The binder, a nanobody, covered a surface made largely of loops, with some strand and helix, on 8-oxo-dGTP diphosphatase from Alphaproteobacteria. All structures and effects on binding described here came from computer prediction, with nothing measured at the bench. Residues are numbered sequentially along each chain, without an antibody numbering scheme.

Target sequence: MTDRRIVYVSAGVLMQPDRTLLVARRPAGKAMAGLWELPGGKIEVGETPEEALVRELREEIAVTVHPAKASPLTFASHAYDNFHLVMPVFLVRDWDGEPTPREGQELKFVAPGDLHDLDAPEADLPLFDFIRDFDKAGGFA

Starting nanobody, the first working design: DVQLQESGGGLVQAGGSLRLSCAASGSRIKDYTVGWWRQAPGKEREFVARIAARGRTKLADSVKGRFTISIDSAENTLALQMNRLKPEDTAVYYCFAGNVFEYWGQGTQVTVSS

Predicted structure:
Amino acid sequence: MTDRRIVYVSAGVLMQPDRTLLVARRPAGKAMAGLWELPGGKIEVGETPEEALVRELREEIAVTVHPAKASPLTFASHAYDNFHLVMPVFLVRDWDGEPTPREGQELKFVAPGDLHDLDAPEADLPLFDFIRDFDKAGGFA
Amino acid sequence: DVQLQESGGGLVQAGGSLRLSCAASGSRIKDYTVGWWRQAPGKEREFVARIAARGRTKLADSVKGRFTISIDSAENTLALQMNRLKPEDTAVYYCFAGNVFEYWGQGTQVTVSS
Repeated sequence: MTDRRIVYVSAGVLMQPDRTLLVARRPAGKAMAGLWELPGGKIEVGETPEEALVRELREEIAVTVHPAKASPLTFASHAYDNFHLVMPVFLVRDWDGEPTPREGQELKFVAPGDLHDLDAPEADLPLFDFIRDFDKAGGFA
Repeated sequence: DVQLQESGGGLVQAGGSLRLSCAASGSRIKDYTVGWWRQAPGKEREFVARIAARGRTKLADSVKGRFTISIDSAENTLALQMNRLKPEDTAVYYCFAGNVFEYWGQGTQVTVSS
């Protein structure tokens, strides 16, 4: 029988009023160094997806977000041979603190149309498509 | 889980070539970020080359123009062609594959003699 383990990762679209969003580049010394991703991380036992995102944002970039300010936006779903990735993605327009790399990563804000210029994991590409298309349709207005 | 096994290492004279291969089982590696890292004795593991989404490749500056990374999807293998080898390329070379998880091979020794 095929293993149906689901792995949950929470991610955030931290969007400024000019509709640029925060991306983080993995630090040197890690296996996937230099790849860009949305900030976030694995959902731990006992956490809601919003709680996991809030925790990861504080730990990774020193940003404080109230869970109620993380609005459900979309989710990514990707099948690997031995597990399935489900990534709830939240829109965040309001946060306390300046995004500051706490883990040696590089941070920048990019326009949705520029996401596909980034080196990224394959699983993130459909999410980048959604964000670009949602912005083109006026979804972030 | 993904199992990775390197091969093709060995002893080679400076200026020579080697081709490393990494056989993957348990999952198709084309859906992963895949690549090569190396570690010389007493040094930290360092990046050599990777293939990410849409086939985008990146090589470390120290190996650009000398090394080439490729995937054979049919054989589910990753290769590193190493040309114009130098003594400073001597290291254990590790294959990796990554998504939410990171998977590593056991390593293969490459020794470049002067």

## Mutant 1: Asn99Ser

According to the model, Asn99Ser in CDR3 likely had no effect on binding. Asparagine had rested against target Tyr80 and Phe83, while the shorter serine reached only Tyr80. Small gains and losses appeared elsewhere, and the working design stayed unchanged.

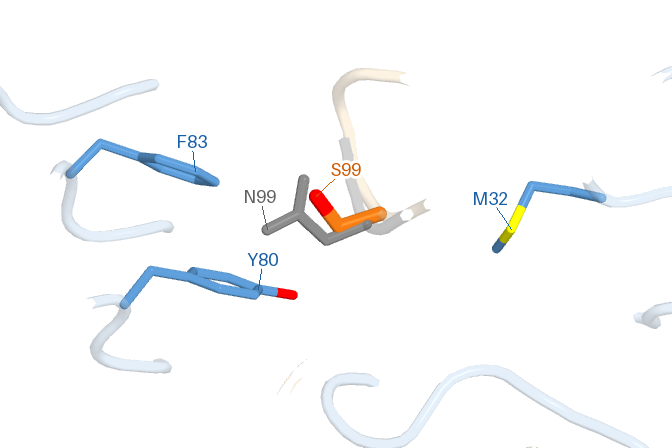
Asn99Ser near target Met32, Tyr80 and Phe83, with the old side chain gray, the new one orange and target residues blue. Here and below, any dashes link polar atoms that lie close in one sampled model; the text counts only contacts that most of the models share.

## Mutant 2: Ser27Tyr and Arg56Phe

With Ser27Tyr in CDR1 and Arg56Phe in CDR2, the binder was predicted to underperform the working design, and its placement became uncertain. Ser27 had hydrogen-bonded to target Asp81. Arg56 had bonded to the backbone of target His116, Asp117 and Leu118 and formed a salt bridge with Asp119. Phenylalanine can do neither, though either change could have been responsible.

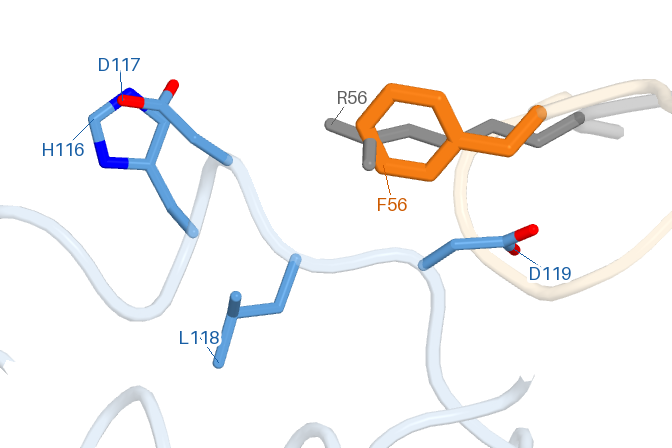
Arg56Phe beside target His116, Asp117, Leu118 and Asp119.

## Mutant 3: Asp31Arg and Glu102Thr

Together, Asp31Arg in CDR1 and Glu102Thr in CDR3 pushed predicted binding downward. Asp31 had only grazed target His78, Tyr80 and Glu122, while Glu102 had leaned on target Ala31. The mutant could not be placed reliably, leaving the cause unclear.

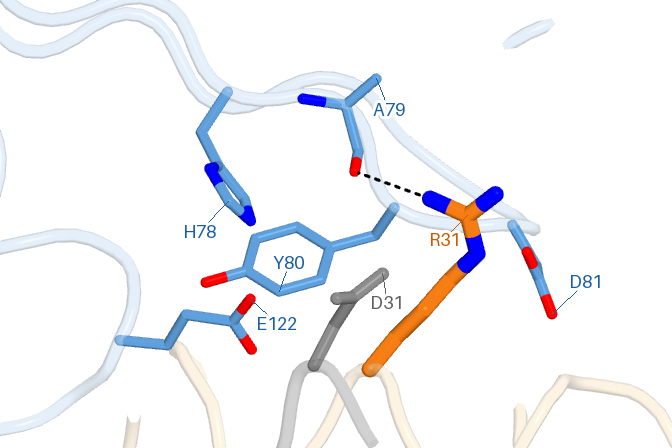
Asp31Arg near target His78, Tyr80 and Glu122.

## Mutant 4: Phe96Trp

Phe96Trp in CDR3 likely weakened binding, by the model's account. Phenylalanine had lain against target Ala31. No dependable arrangement emerged with tryptophan, perhaps because its larger ring crowded that loop.

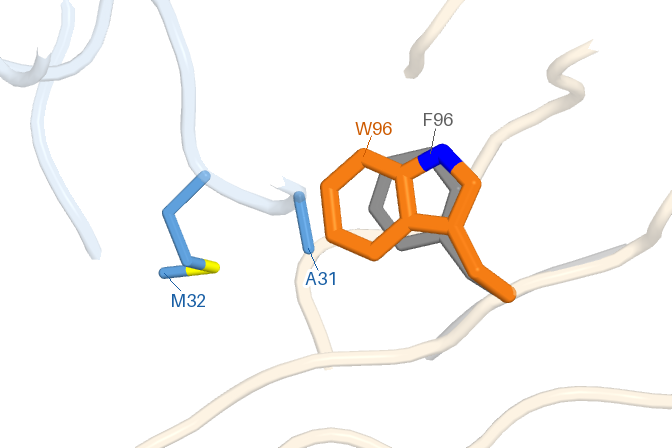
Phe96Trp beside target Ala31 and Met32.

## Mutant 5: Ala53Gly and Asn99Ser

Carrying Ala53Gly in CDR2 and Asn99Ser, the binder outperformed the working design in prediction, and both changes were kept. Glycine gave up alanine's contacts with target Glu122 and Leu125 but retained the backbone hydrogen bond to target Ala120. Ser99 again touched Tyr80. Since Asn99Ser alone had been neutral, the glycine probably made the difference, perhaps by letting CDR2 settle more comfortably against the target backbone.

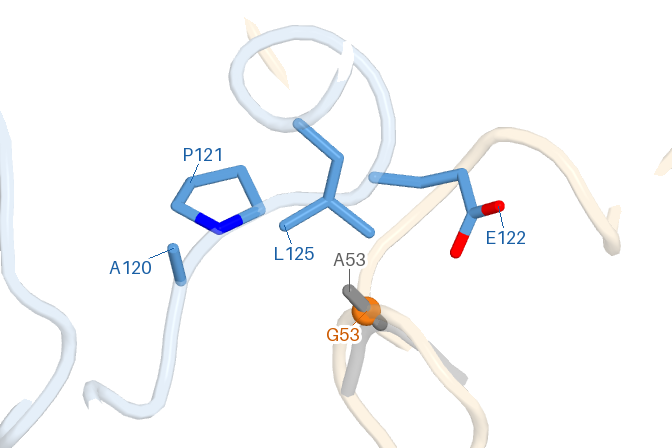
Ala53Gly beside target Ala120, Glu122 and Leu125.

## Mutant 6: Thr33Trp

Thr33Trp in CDR1 drove predicted binding sharply downward. Threonine had nestled against target Met32 and Leu35. The model found no convincing fit with tryptophan, which suggested too little room for a bulky ring.

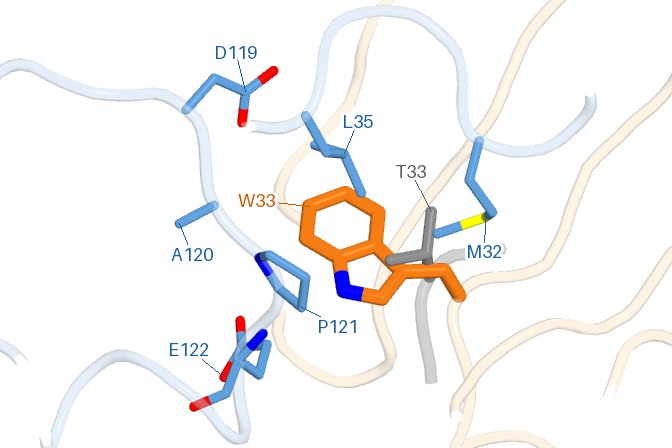
Thr33Trp near target Met32, Leu35 and Asp119 to Glu122.

## Mutant 7: Gly26Pro and Gly53Asn

The model indicated that Gly26Pro in CDR1, with Gly53Asn, likely diminished binding greatly, and it left the binder's position unresolved. The glycines had made backbone hydrogen bonds to target Asn82 and Ala120, respectively. Proline restricts the backbone and asparagine adds bulk, so either could have disturbed these close approaches.

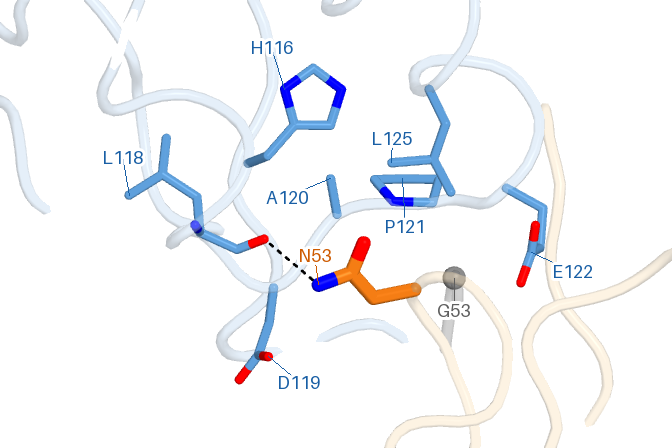
Gly53Asn near target Asp119, Ala120, Glu122 and Leu125.

## Mutant 8: Arg28Lys and Arg50Thr

With Arg28Lys in CDR1 and Arg50Thr in CDR2, the binder was predicted to fall far below the working design, with no trustworthy placement. Arg28 had formed a salt bridge with target Asp81, and Arg50 one with target Asp119 while lying against Leu35. Lysine keeps the positive charge, whereas threonine loses both charge and reach, making Arg50Thr the likelier, though unproven, cause.

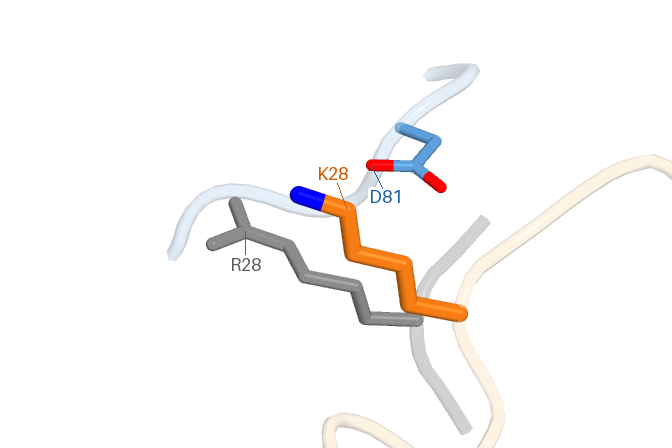
Arg28Lys beside target Asp81.

## Mutant 9: Tyr32Gln and Gly53Leu

Tyr32Gln in CDR1, combined with Gly53Leu, sent predicted binding steeply downward and left the complex poorly defined. Glutamine removed the aromatic ring that had rested on target Tyr80, and leucine added bulk beside target Ala120. Crowding at position 53 would fit both this result and mutant 7, but each included a second change.

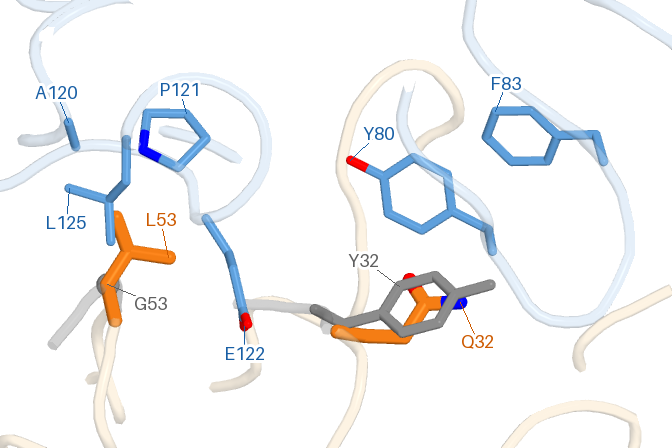
Gly53Leu and Tyr32Gln with target Tyr80, Phe83, Ala120, Glu122 and Leu125.

## Mutant 10: Ser99Ala

In the model, Ser99Ala likely left binding unchanged. Alanine met target Tyr80 just as serine had, so the hydroxyl appeared dispensable. The working design kept serine.

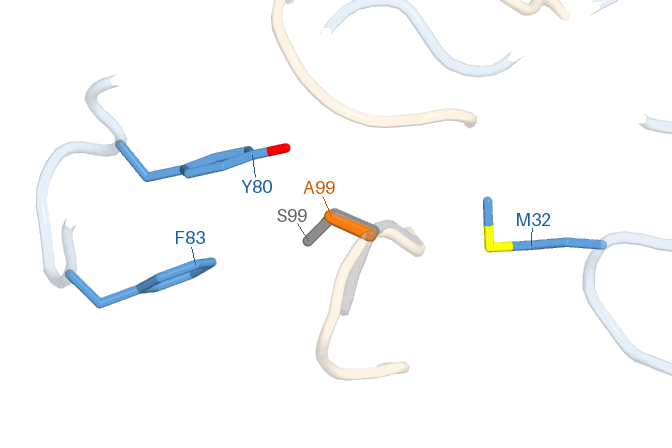
Ser99Ala near target Met32, Tyr80 and Phe83.

## Mutant 11: Arg28Ile

With Arg28Ile, the binder was predicted to perform like the working design, which retained arginine. Isoleucine only brushed target Asp81, losing both the salt bridge and the backbone hydrogen bond. Those contacts apparently mattered little, adding to the suspicion on Arg50Thr in mutant 8.

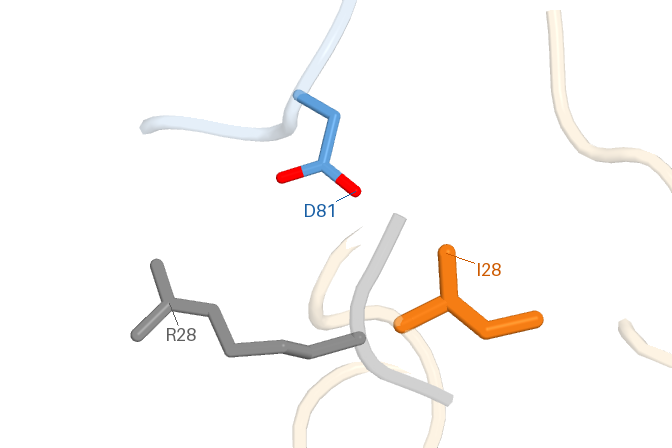
Arg28Ile beside target Asp81.

## Mutant 12: Ser27Thr and Phe101Leu

Ser27Thr, paired with Phe101Leu in CDR3, lowered predicted binding. Position 27 skimmed target Asp81 and Asn82 both before and after. Phe101 had spanned target Val7 and Phe83, but leucine reached only Phe83. Reduced hydrophobic coverage was a plausible cause, despite a new hydrogen bond from binder Tyr103 to Asn82, though neither change was tried alone.

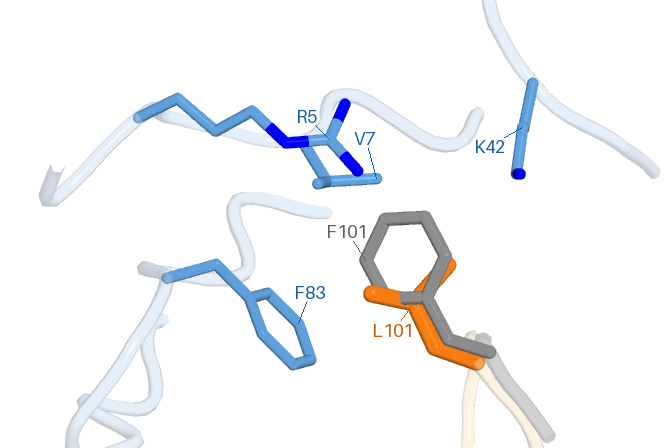
Phe101Leu near target Arg5, Val7, Lys42 and Phe83.

## Mutant 13: Lys58Ala and Gly98Ala

From what the model showed, Lys58Ala in CDR2 and Gly98Ala in CDR3 likely enhanced binding, and both joined the working design. Ala58 made no lasting contact but removed a positive charge near target Arg25. Ala98 set a methyl group against target Met32, which glycine had hardly reached. Less repulsion, better packing or both could have helped. Binder Asp31 also gained a hydrogen bond to target His78 while moving near the like-charged Glu122.

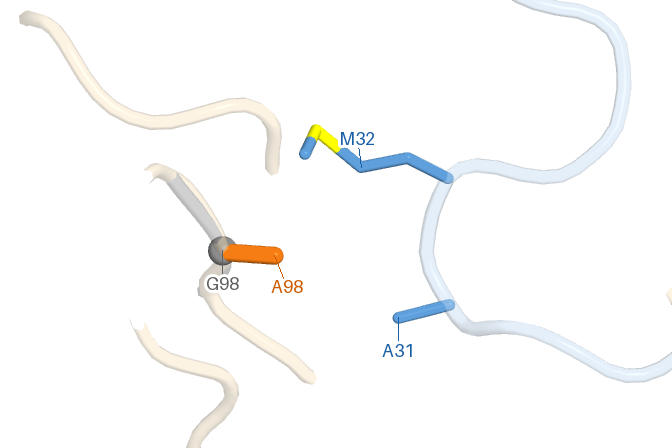
Gly98Ala beside target Ala31 and Met32.

## Mutant 14: Arg54Gly

With Arg54Gly in CDR2, the binder was predicted to surpass the working design, and the change was adopted. Arginine's hydrogen bond to target His116, contact with Leu125 and salt bridge with Asp129 all disappeared, leaving the backbone hydrogen bond to Glu122. The contacts did not explain the gain, although glycine may have eased the loop's turn.

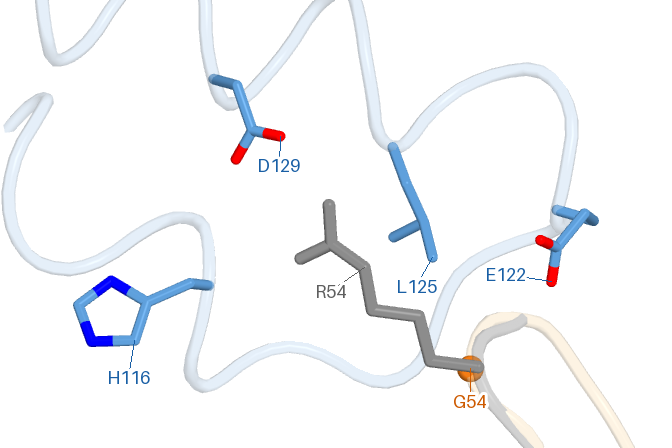
Arg54Gly near target His116, Glu122, Leu125 and Asp129.

## Mutant 15: Asp31Lys and Tyr103Phe

Asp31Lys, with Tyr103Phe in CDR3, moved predicted binding essentially nowhere, and neither was kept. Lysine removed the like-charge pairing with target Glu122 and traded the His78 contacts for a hydrogen bond to the Ala79 backbone and packing against Tyr80, possibly an even exchange. Neither residue at position 103 engaged the target consistently.

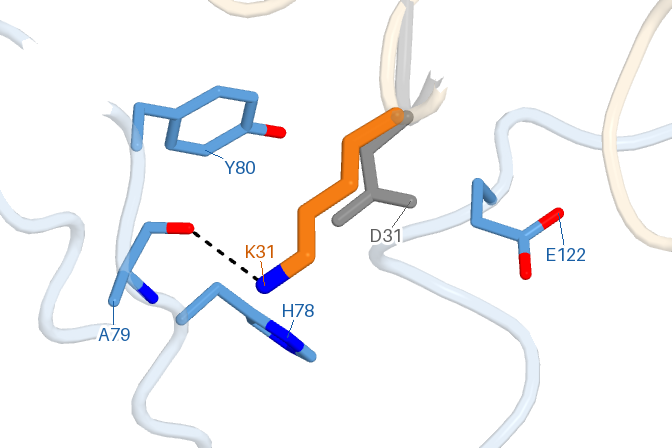
Asp31Lys near target His78, Ala79, Tyr80 and Glu122.

## The resulting design

The best design was mutant 14, carrying Ala53Gly, Arg54Gly, Lys58Ala, Gly98Ala and Asn99Ser. It was predicted to bind far better than the start, with a confidently modelled interface.

Final sequence: DVQLQESGGGLVQAGGSLRLSCAASGSRIKDYTVGWWRQAPGKEREFVARIAGGGRTALADSVKGRFTISIDSAENTLALQMNRLKPEDTAVYYCFAASVFEYWGQGTQVTVSS

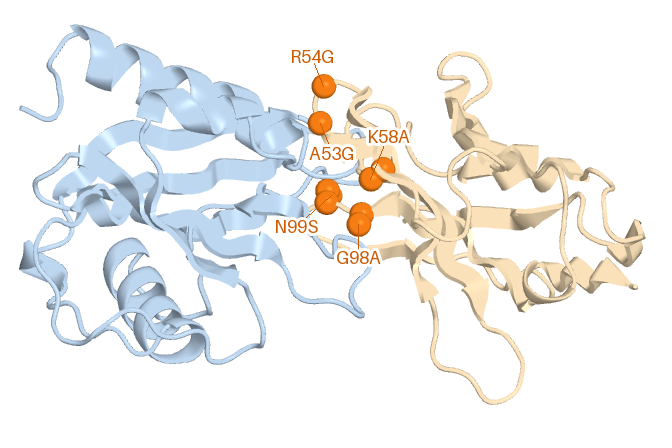
The final complex, with the target pale blue, the binder pale orange and side chains that differ from the start as orange spheres.

## What the target wanted

The predictions favored glycines at binder positions 53 and 54, bonding through their backbone to target Ala120 and Glu122, flanked by Arg50 and Arg56 pairing with target Asp119. Around target Ala31, Met32 and Leu35, they favored a close fit from Thr33, Phe96 and Ala98, with an uncharged position 58 near target Arg25. Aromatic Tyr32 and Phe101 covered target Tyr80, Val7 and Phe83. Positions 28 and 99 were more forgiving. Several of these preferences rested on paired changes and remained tentative.

The clearest thing to avoid was tryptophan at position 33 or 96. The predictions also argued, less directly, against bulk at 53, proline at 26, and giving up either arginine at 50 and 56 or either ring at 32 and 101.